The binder covered a largely helical surface of an Hpt domain-containing protein from Ekhidna, where aromatic and aliphatic side chains lay among acidic and other polar groups. A minibinder of 66 residues, it met this surface mainly with its first and third helices.

Target sequence: MEKIDFTYLEVLSEDDDEFKNEFIATFEETYLSLVKKMREELEAGDMENLSKSAHQLKPSAKMIHLRCGDTLEELQYDPNKATKEIIEDINAQCEDALKQLKDWQAK

Starting binder sequence: MPGLKKAYKAMREAAKAIEDPEALLEKAQSLIDEFLEKYEFTEDEIKILYYFVDFLYNRKKRKNAQ

Folding the sequences together gives this model.
């Protein structure tokens, strides 16, 4: 199990519940939208847009140090490496991360 | 970490005020340059700042495309 590093989020959310809520809502919207796009782009063979979609999701993953941040960077620069299995693993990591973020939000 | 919190807040305010994603990107990068001159940041803090700029830019682009 990969545990999120909350160090920077804890500091940046001090005295600012709006930031905490905004980050979590944005993270959820972003990964759901971009994973859906990457699935469609892989099916269509649209490697140029798949690269752009991976690039767009990468910051969300990197800010909380998810392993898929490195995977997304690889897809950004070499989208032909993309497979359904890789995209679903990215989705699984983001889904697990969202659960951790929501638990953190409730504290 | 006072610098990181201030930079983060300034970039969030810029994102609220600026509708054009490219203008937001330019403003956010300019804000980072200003804060790097005024505050000391660790290497990890600098990386997080640039990831946050990209996060805000991508969010703005996605919202504008909807």
């Amino acid at each position: 199990m990969e545990k999120i590093d909350f160090t920077y989020l804890e500091v940046l959310s001090e005295d600012d519940d709006e930031f905490k809520n905004e980050f979590i809502a944005t993270f959820e919207e972003t990964y759901l939208s971009l994973v859906k796009k990457m699935r469609e782009e892989l099916e269509a063979g649209d490697m140029e847009n798949l690269s752009k979609s991976a690039h767009q999701l990468k910051p969300s993953a990197k800010m909380i140090h998810l392993r898929c941040g490195d995977t997304l960077e690889e897809l950004q620069y070499d989208p032909n490496k993309a497979t359904k299995e890789i995209i679903e693993d990215i989705n699984a990591q983001c889904e697990d991360a969202l659960k951790q973020l929501k638990d953190w939000q409730a504290k | 970490m006072p610098g990181l919190k201030k930079a983060y807040k300034a970039m969030r305010e810029a994102a609220k005020a600026i509708e054009d994603p490219e203008a937001l990107l330019e403003k956010a990068q300019s804000l980072i340059d200003e804060f790097l001159e005024k505050y000391e940041f660790t290497e990890d803090e600098i990386k997080i700042l640039y990831y946050f700029v990209d996060f805000l830019y991508n969010r703005k682009k996605r919202k504008n495309a909807q």

All structures and effects on binding were computed, not measured, and may be mistaken. Each round made one mutation in the incumbent, the best design up to that point, and only improvements were carried forward.

## Round 1: Tyr51 to glutamine

Glutamine was put in place of Tyr51, which lay in the binder's third helix against target Lys62. Predicted binding was essentially unchanged. Glutamine reached the same lysine, suggesting that this contact needed no ring.

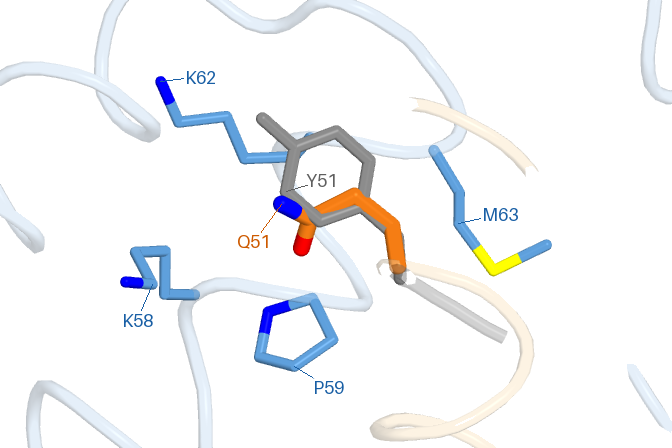
Glutamine (orange) in place of Tyr51 (gray), with target Lys58, Pro59, Lys62 and Met63 in blue. Throughout, dashed lines are the polar contacts of just the one model drawn; the text counts only contacts that most of the models share.

## Round 2: Glu45 to isoleucine

Isoleucine went in place of Glu45, a third-helix residue resting on target Tyr8. The variant was a comparable predicted binder. Isoleucine also rested on the tyrosine, so the charge appeared dispensable.

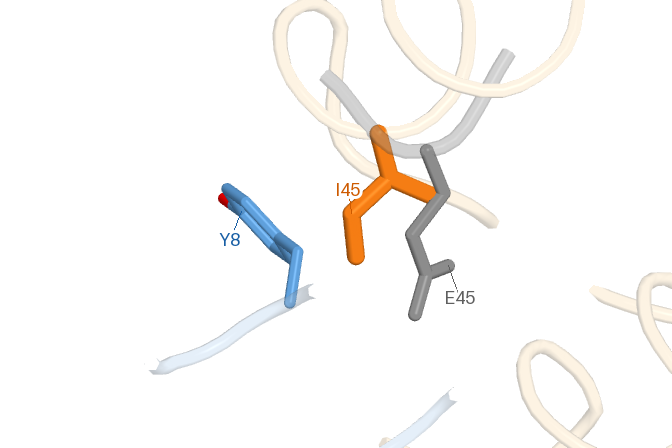
Isoleucine in place of Glu45, beside target Tyr8.

## Round 3: Arg62 to serine

Serine was tried in place of Arg62, which from late in the third helix formed a salt bridge with target Glu29 and a hydrogen bond with target Thr30. Predicted binding held level. Serine made no lasting contact; perhaps the arginine's polar bonds had barely repaid the cost of displacing water.

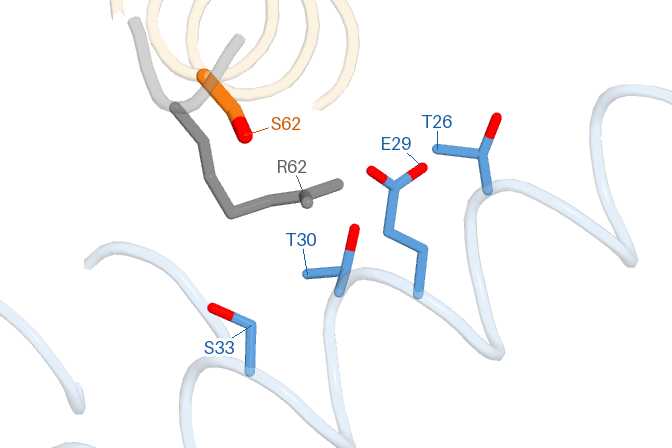
Serine in place of Arg62, with target Thr26, Glu29, Thr30 and Ser33.

## Round 4: Phe52 to glutamate

Glutamate was put in place of Phe52, whose ring extended from the third helix to target Met63. The mutation was predicted to impair binding. The complex could no longer be modelled with confidence, but a charge was probably ill suited to this nonpolar site.

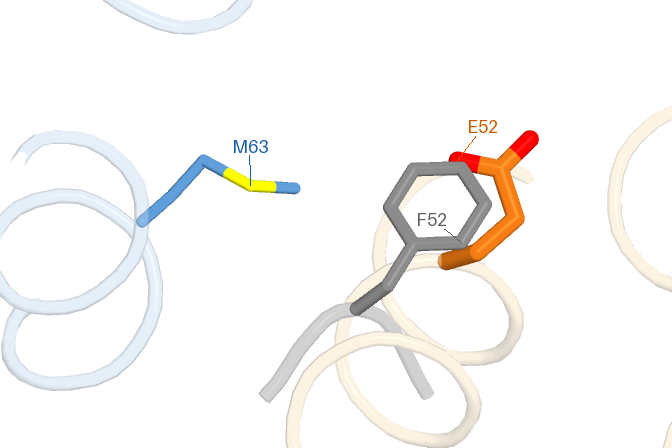
Glutamate in place of Phe52, with target Met63.

## Round 5: Glu45 to valine

Valine went in place of Glu45, next to target Tyr8. Predicted binding was about the same. Valine preserved that contact, and binder Arg12 gained a salt bridge to target Glu22. As with isoleucine, a branched hydrocarbon seemed to offer no advantage.

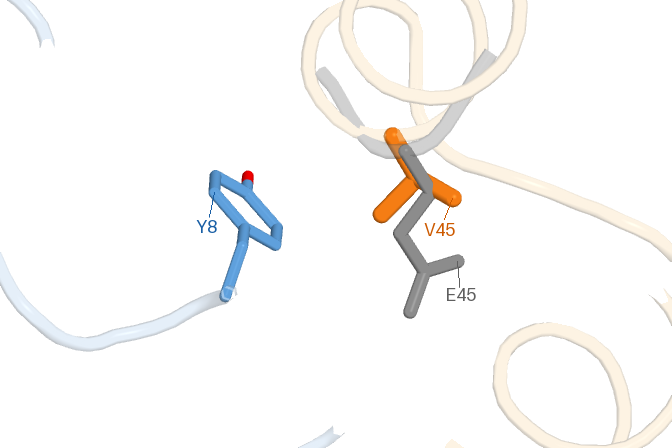
Valine in place of Glu45, beside target Tyr8.

## Round 6: Phe55 to isoleucine

Isoleucine was tried in place of Phe55, a third-helix residue lodged against target Phe23, Thr26 and Met63. The variant was a poorer predicted binder. Its placement on the target was uncertain, though the shorter, branched side chain may have failed to fill the ring's space.

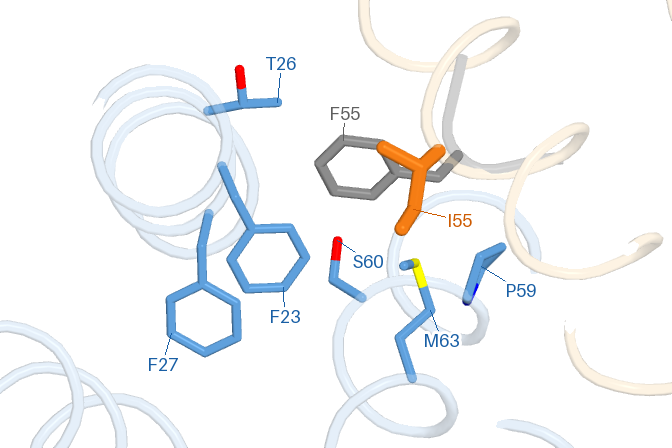
Isoleucine in place of Phe55, overlaid on the earlier design's pose, with target residues including Phe23, Thr26 and Met63.

## Round 7: Tyr51 to asparagine

Asparagine was put in place of Tyr51, the neighbour of target Lys62. Predicted binding hardly moved. Asparagine touched target Pro59 and Met63 as well as Lys62, while binder Phe55 lost its contact with that methionine. Gains and losses may have cancelled.

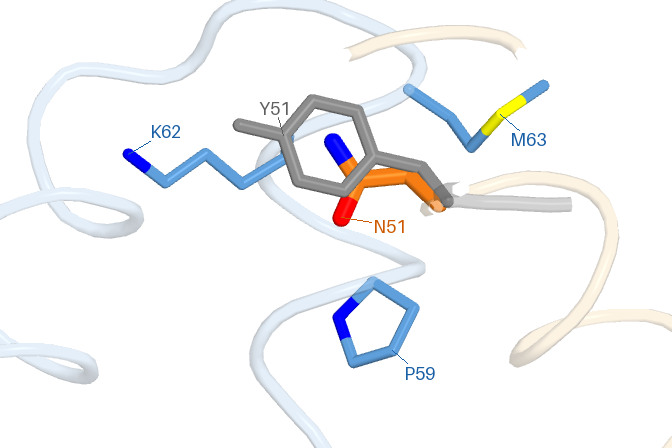
Asparagine in place of Tyr51, with target Pro59, Lys62 and Met63.

## Round 8: Asn58 to phenylalanine

Phenylalanine went in place of Asn58, a third-helix residue that touched target Gln56 and hydrogen-bonded to its backbone. The variant was a far better predicted binder and became the incumbent. The ring gave up the hydrogen bond but lay across target His55, Gln56 and Pro59. Aromatic faces pack well against histidine and proline, and this broader burial probably outweighed the lost bond.

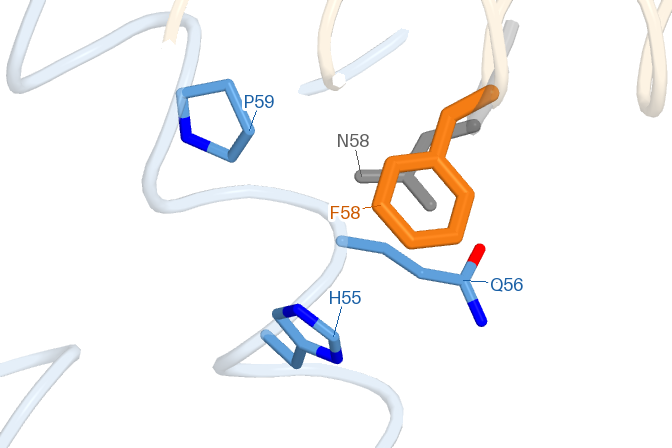
Phenylalanine in place of Asn58, with target His55, Gln56 and Pro59.

## Round 9: Asp54 to isoleucine

Isoleucine was tried in place of Asp54, which met target Pro59 from the third helix. Predicted binding was greatly reduced. Isoleucine still touched the proline, while binder Asp44 and Ile48 lost their contacts with target His65. The binder may have shifted, but the local contacts did not explain so large a loss.

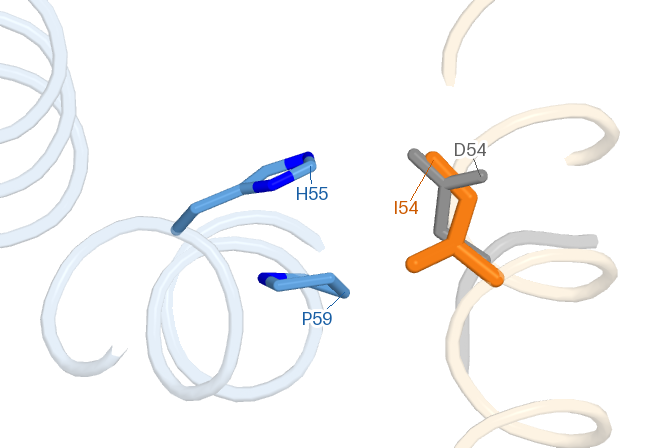
Isoleucine in place of Asp54, with target His55 and Pro59.

## Round 10: Tyr8 to phenylalanine

Phenylalanine was put in place of the binder's own Tyr8, a first-helix residue lying against target Val11 and Leu12. The mutation was predicted to improve binding and was carried forward. The ring kept both partners, and binder Lys16 gained a salt bridge to target Asp16 as binder Arg12 lost one to target Glu22. Shedding the hydroxyl probably suited the ring's hydrocarbon surroundings.

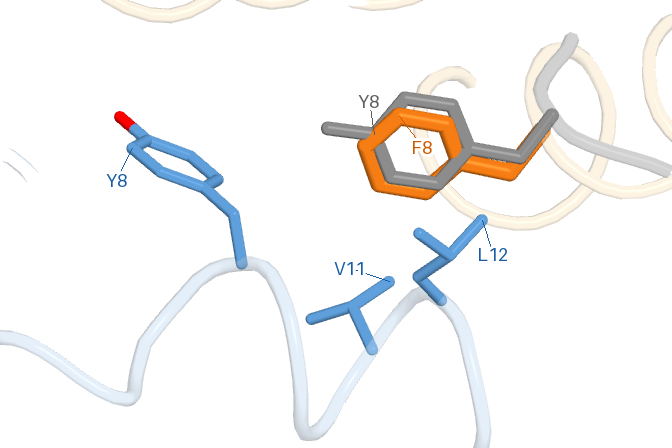
Phenylalanine in place of binder Tyr8, with target Tyr8, Val11 and Leu12.

## Round 11: Arg12 to lysine

Lysine went in place of Arg12 in the first helix. The arginine had touched target Leu12, Asp16 and Phe19, hydrogen-bonding to the leucine's backbone and forming a salt bridge with the aspartate. Predicted binding was improved, and the variant became the incumbent. Lysine retained both polar bonds and the packing against Leu12 and Phe19, while binder Phe8 now reached target Tyr8. The slimmer cation may have let the helix settle more snugly.

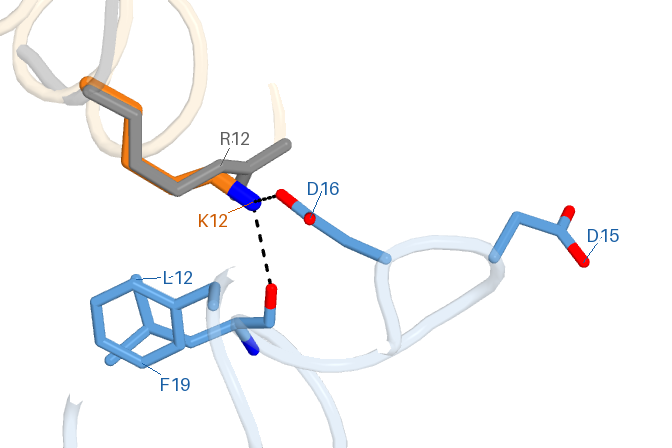
Lysine in place of Arg12, with target Leu12, Asp15, Asp16 and Phe19.

## Round 12: Phe58 to tyrosine

Tyrosine was tried in place of Phe58, which covered target His55, Gln56 and Pro59. Predicted binding was practically unchanged, and phenylalanine stayed. Tyrosine hydrogen-bonded to the histidine and touched the glutamine but left the proline, apparently an even exchange.

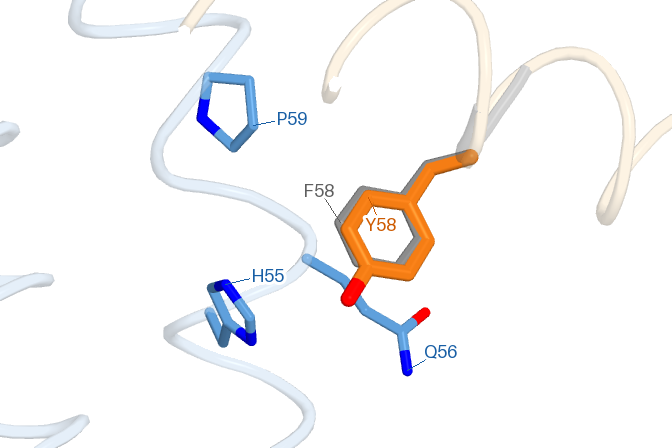
Tyrosine in place of Phe58, with target His55, Gln56 and Pro59.

## Round 13: Phe8 to aspartate

Aspartate was put in place of Phe8, then in contact with target Tyr8, Val11 and Leu12. The variant was a far poorer predicted binder. Of these contacts only the leucine remained. A short carboxylate presumably covered the nonpolar patch badly and was costly to withdraw from water.

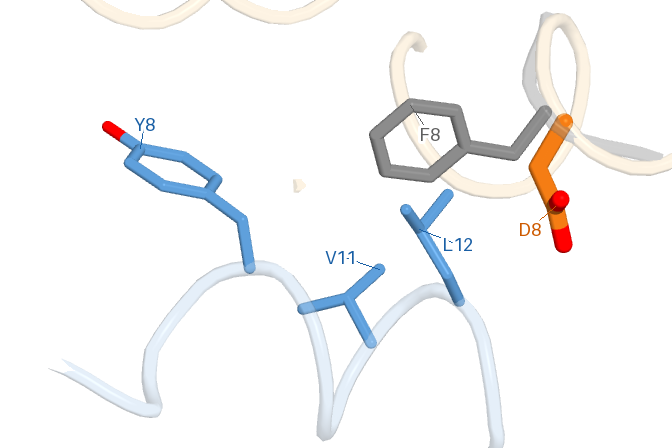
Aspartate in place of Phe8, with target Tyr8, Val11 and Leu12.

## Round 14: Asp44 to glutamate

Glutamate went in place of Asp44, which hydrogen-bonded from early in the third helix to target Tyr8 and His65. Predicted binding remained much as before. The longer acid came near the like charge of target Asp5 but preserved both bonds, which may explain the tolerance.

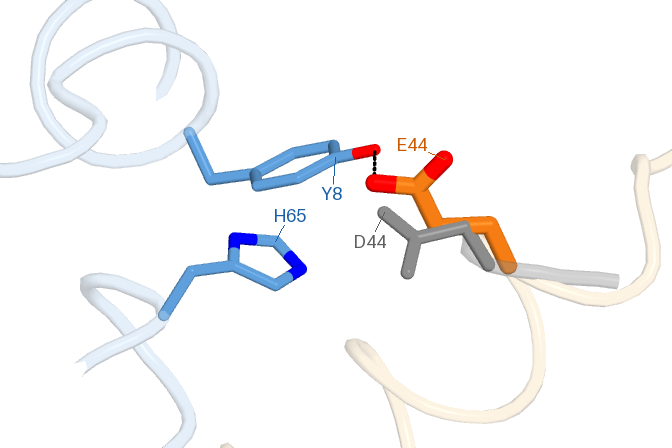
Glutamate in place of Asp44, with target Tyr8 and His65.

## Round 15: Phe8 to tyrosine

Tyrosine was tried in place of Phe8, returning the original residue to the site beside target Tyr8, Val11 and Leu12. The mutation was predicted to impair binding. The ring kept the valine and leucine but lost the target's tyrosine. In agreement with round 10, the hydroxyl seemed unwelcome here.

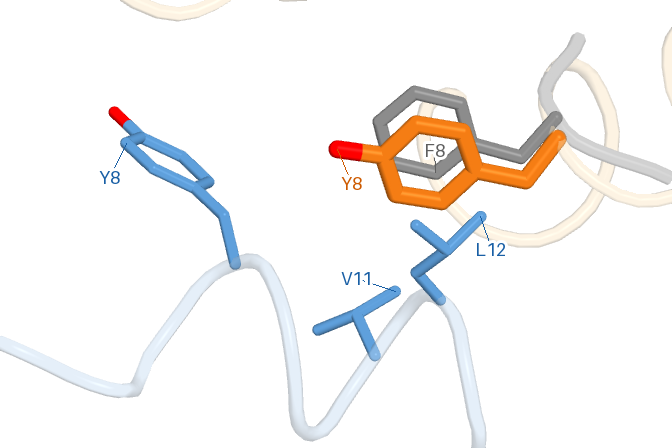
Tyrosine in place of Phe8, with target Tyr8, Val11 and Leu12.

## Round 16: Phe58 to proline

Proline was put in place of Phe58, the ring spanning target His55, Gln56 and Pro59. Predicted binding was sharply reduced. The new residue had no persistent partner and, lacking a backbone amide hydrogen, may also have distorted the third helix.

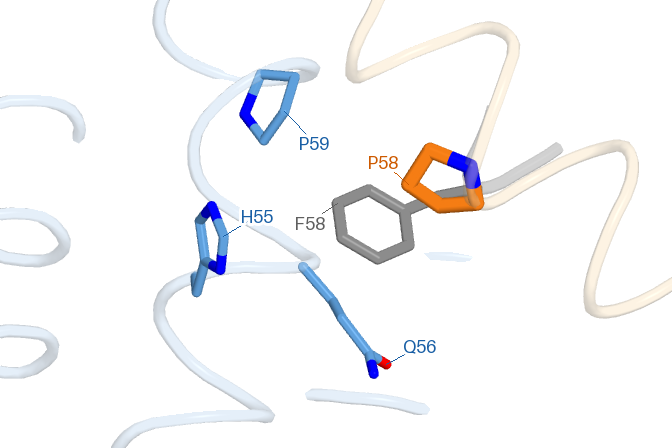
Proline in place of Phe58, with target His55, Gln56 and Pro59.

## Round 17: Phe55 to aspartate

Aspartate went in place of Phe55, which in the incumbent leaned on target Phe23 and Thr26. The variant was a poorer predicted binder. Aspartate exchanged both contacts for a hydrogen bond to target Ser60. Together with the isoleucine result, this suggested that the site favored a large, flat ring.

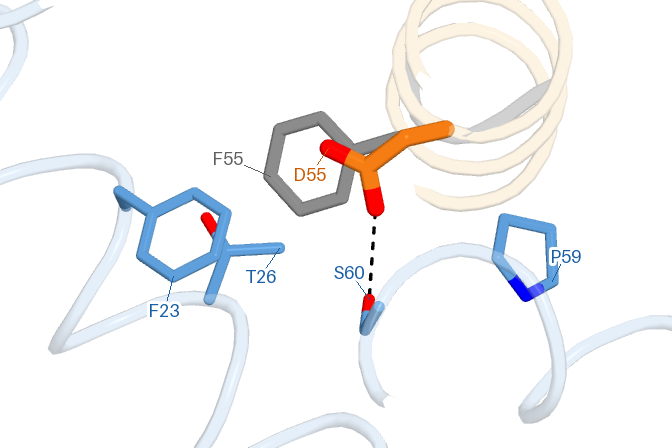
Aspartate in place of Phe55, with target Phe23, Thr26, Pro59 and Ser60.

## The resulting design

The best design was the incumbent from round 11, a far better predicted binder than the start. It carried phenylalanine in place of both Asn58 and Tyr8, and lysine in place of Arg12.

Final binder sequence: MPGLKKAFKAMKEAAKAIEDPEALLEKAQSLIDEFLEKYEFTEDEIKILYYFVDFLYFRKKRKNAQ

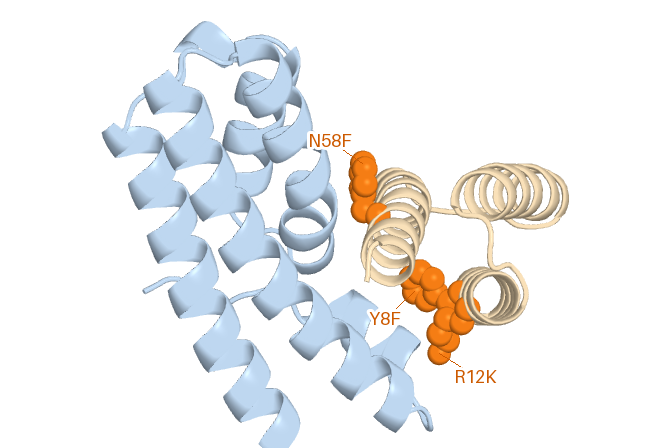
The final complex, with the target pale blue, the binder pale orange and the side chains that differ from the start as orange spheres.

The predictions favored aromatic rings at four binder positions: phenylalanine at 8 against target Tyr8, Val11 and Leu12; at 52 against target Leu12, Phe19 and Met63; at 55 against target Phe23 and Thr26; and either phenylalanine or tyrosine at 58, beside target His55 and Gln56. They preferred lysine to arginine at binder position 12, near target Asp16, and accepted either acid at 44. Binder positions 45, 51 and 62 tolerated the mutations tried. They disfavored acids at 8, 52 and 55, tyrosine at 8, proline at 58, and isoleucine in place of either Asp54 or Phe55.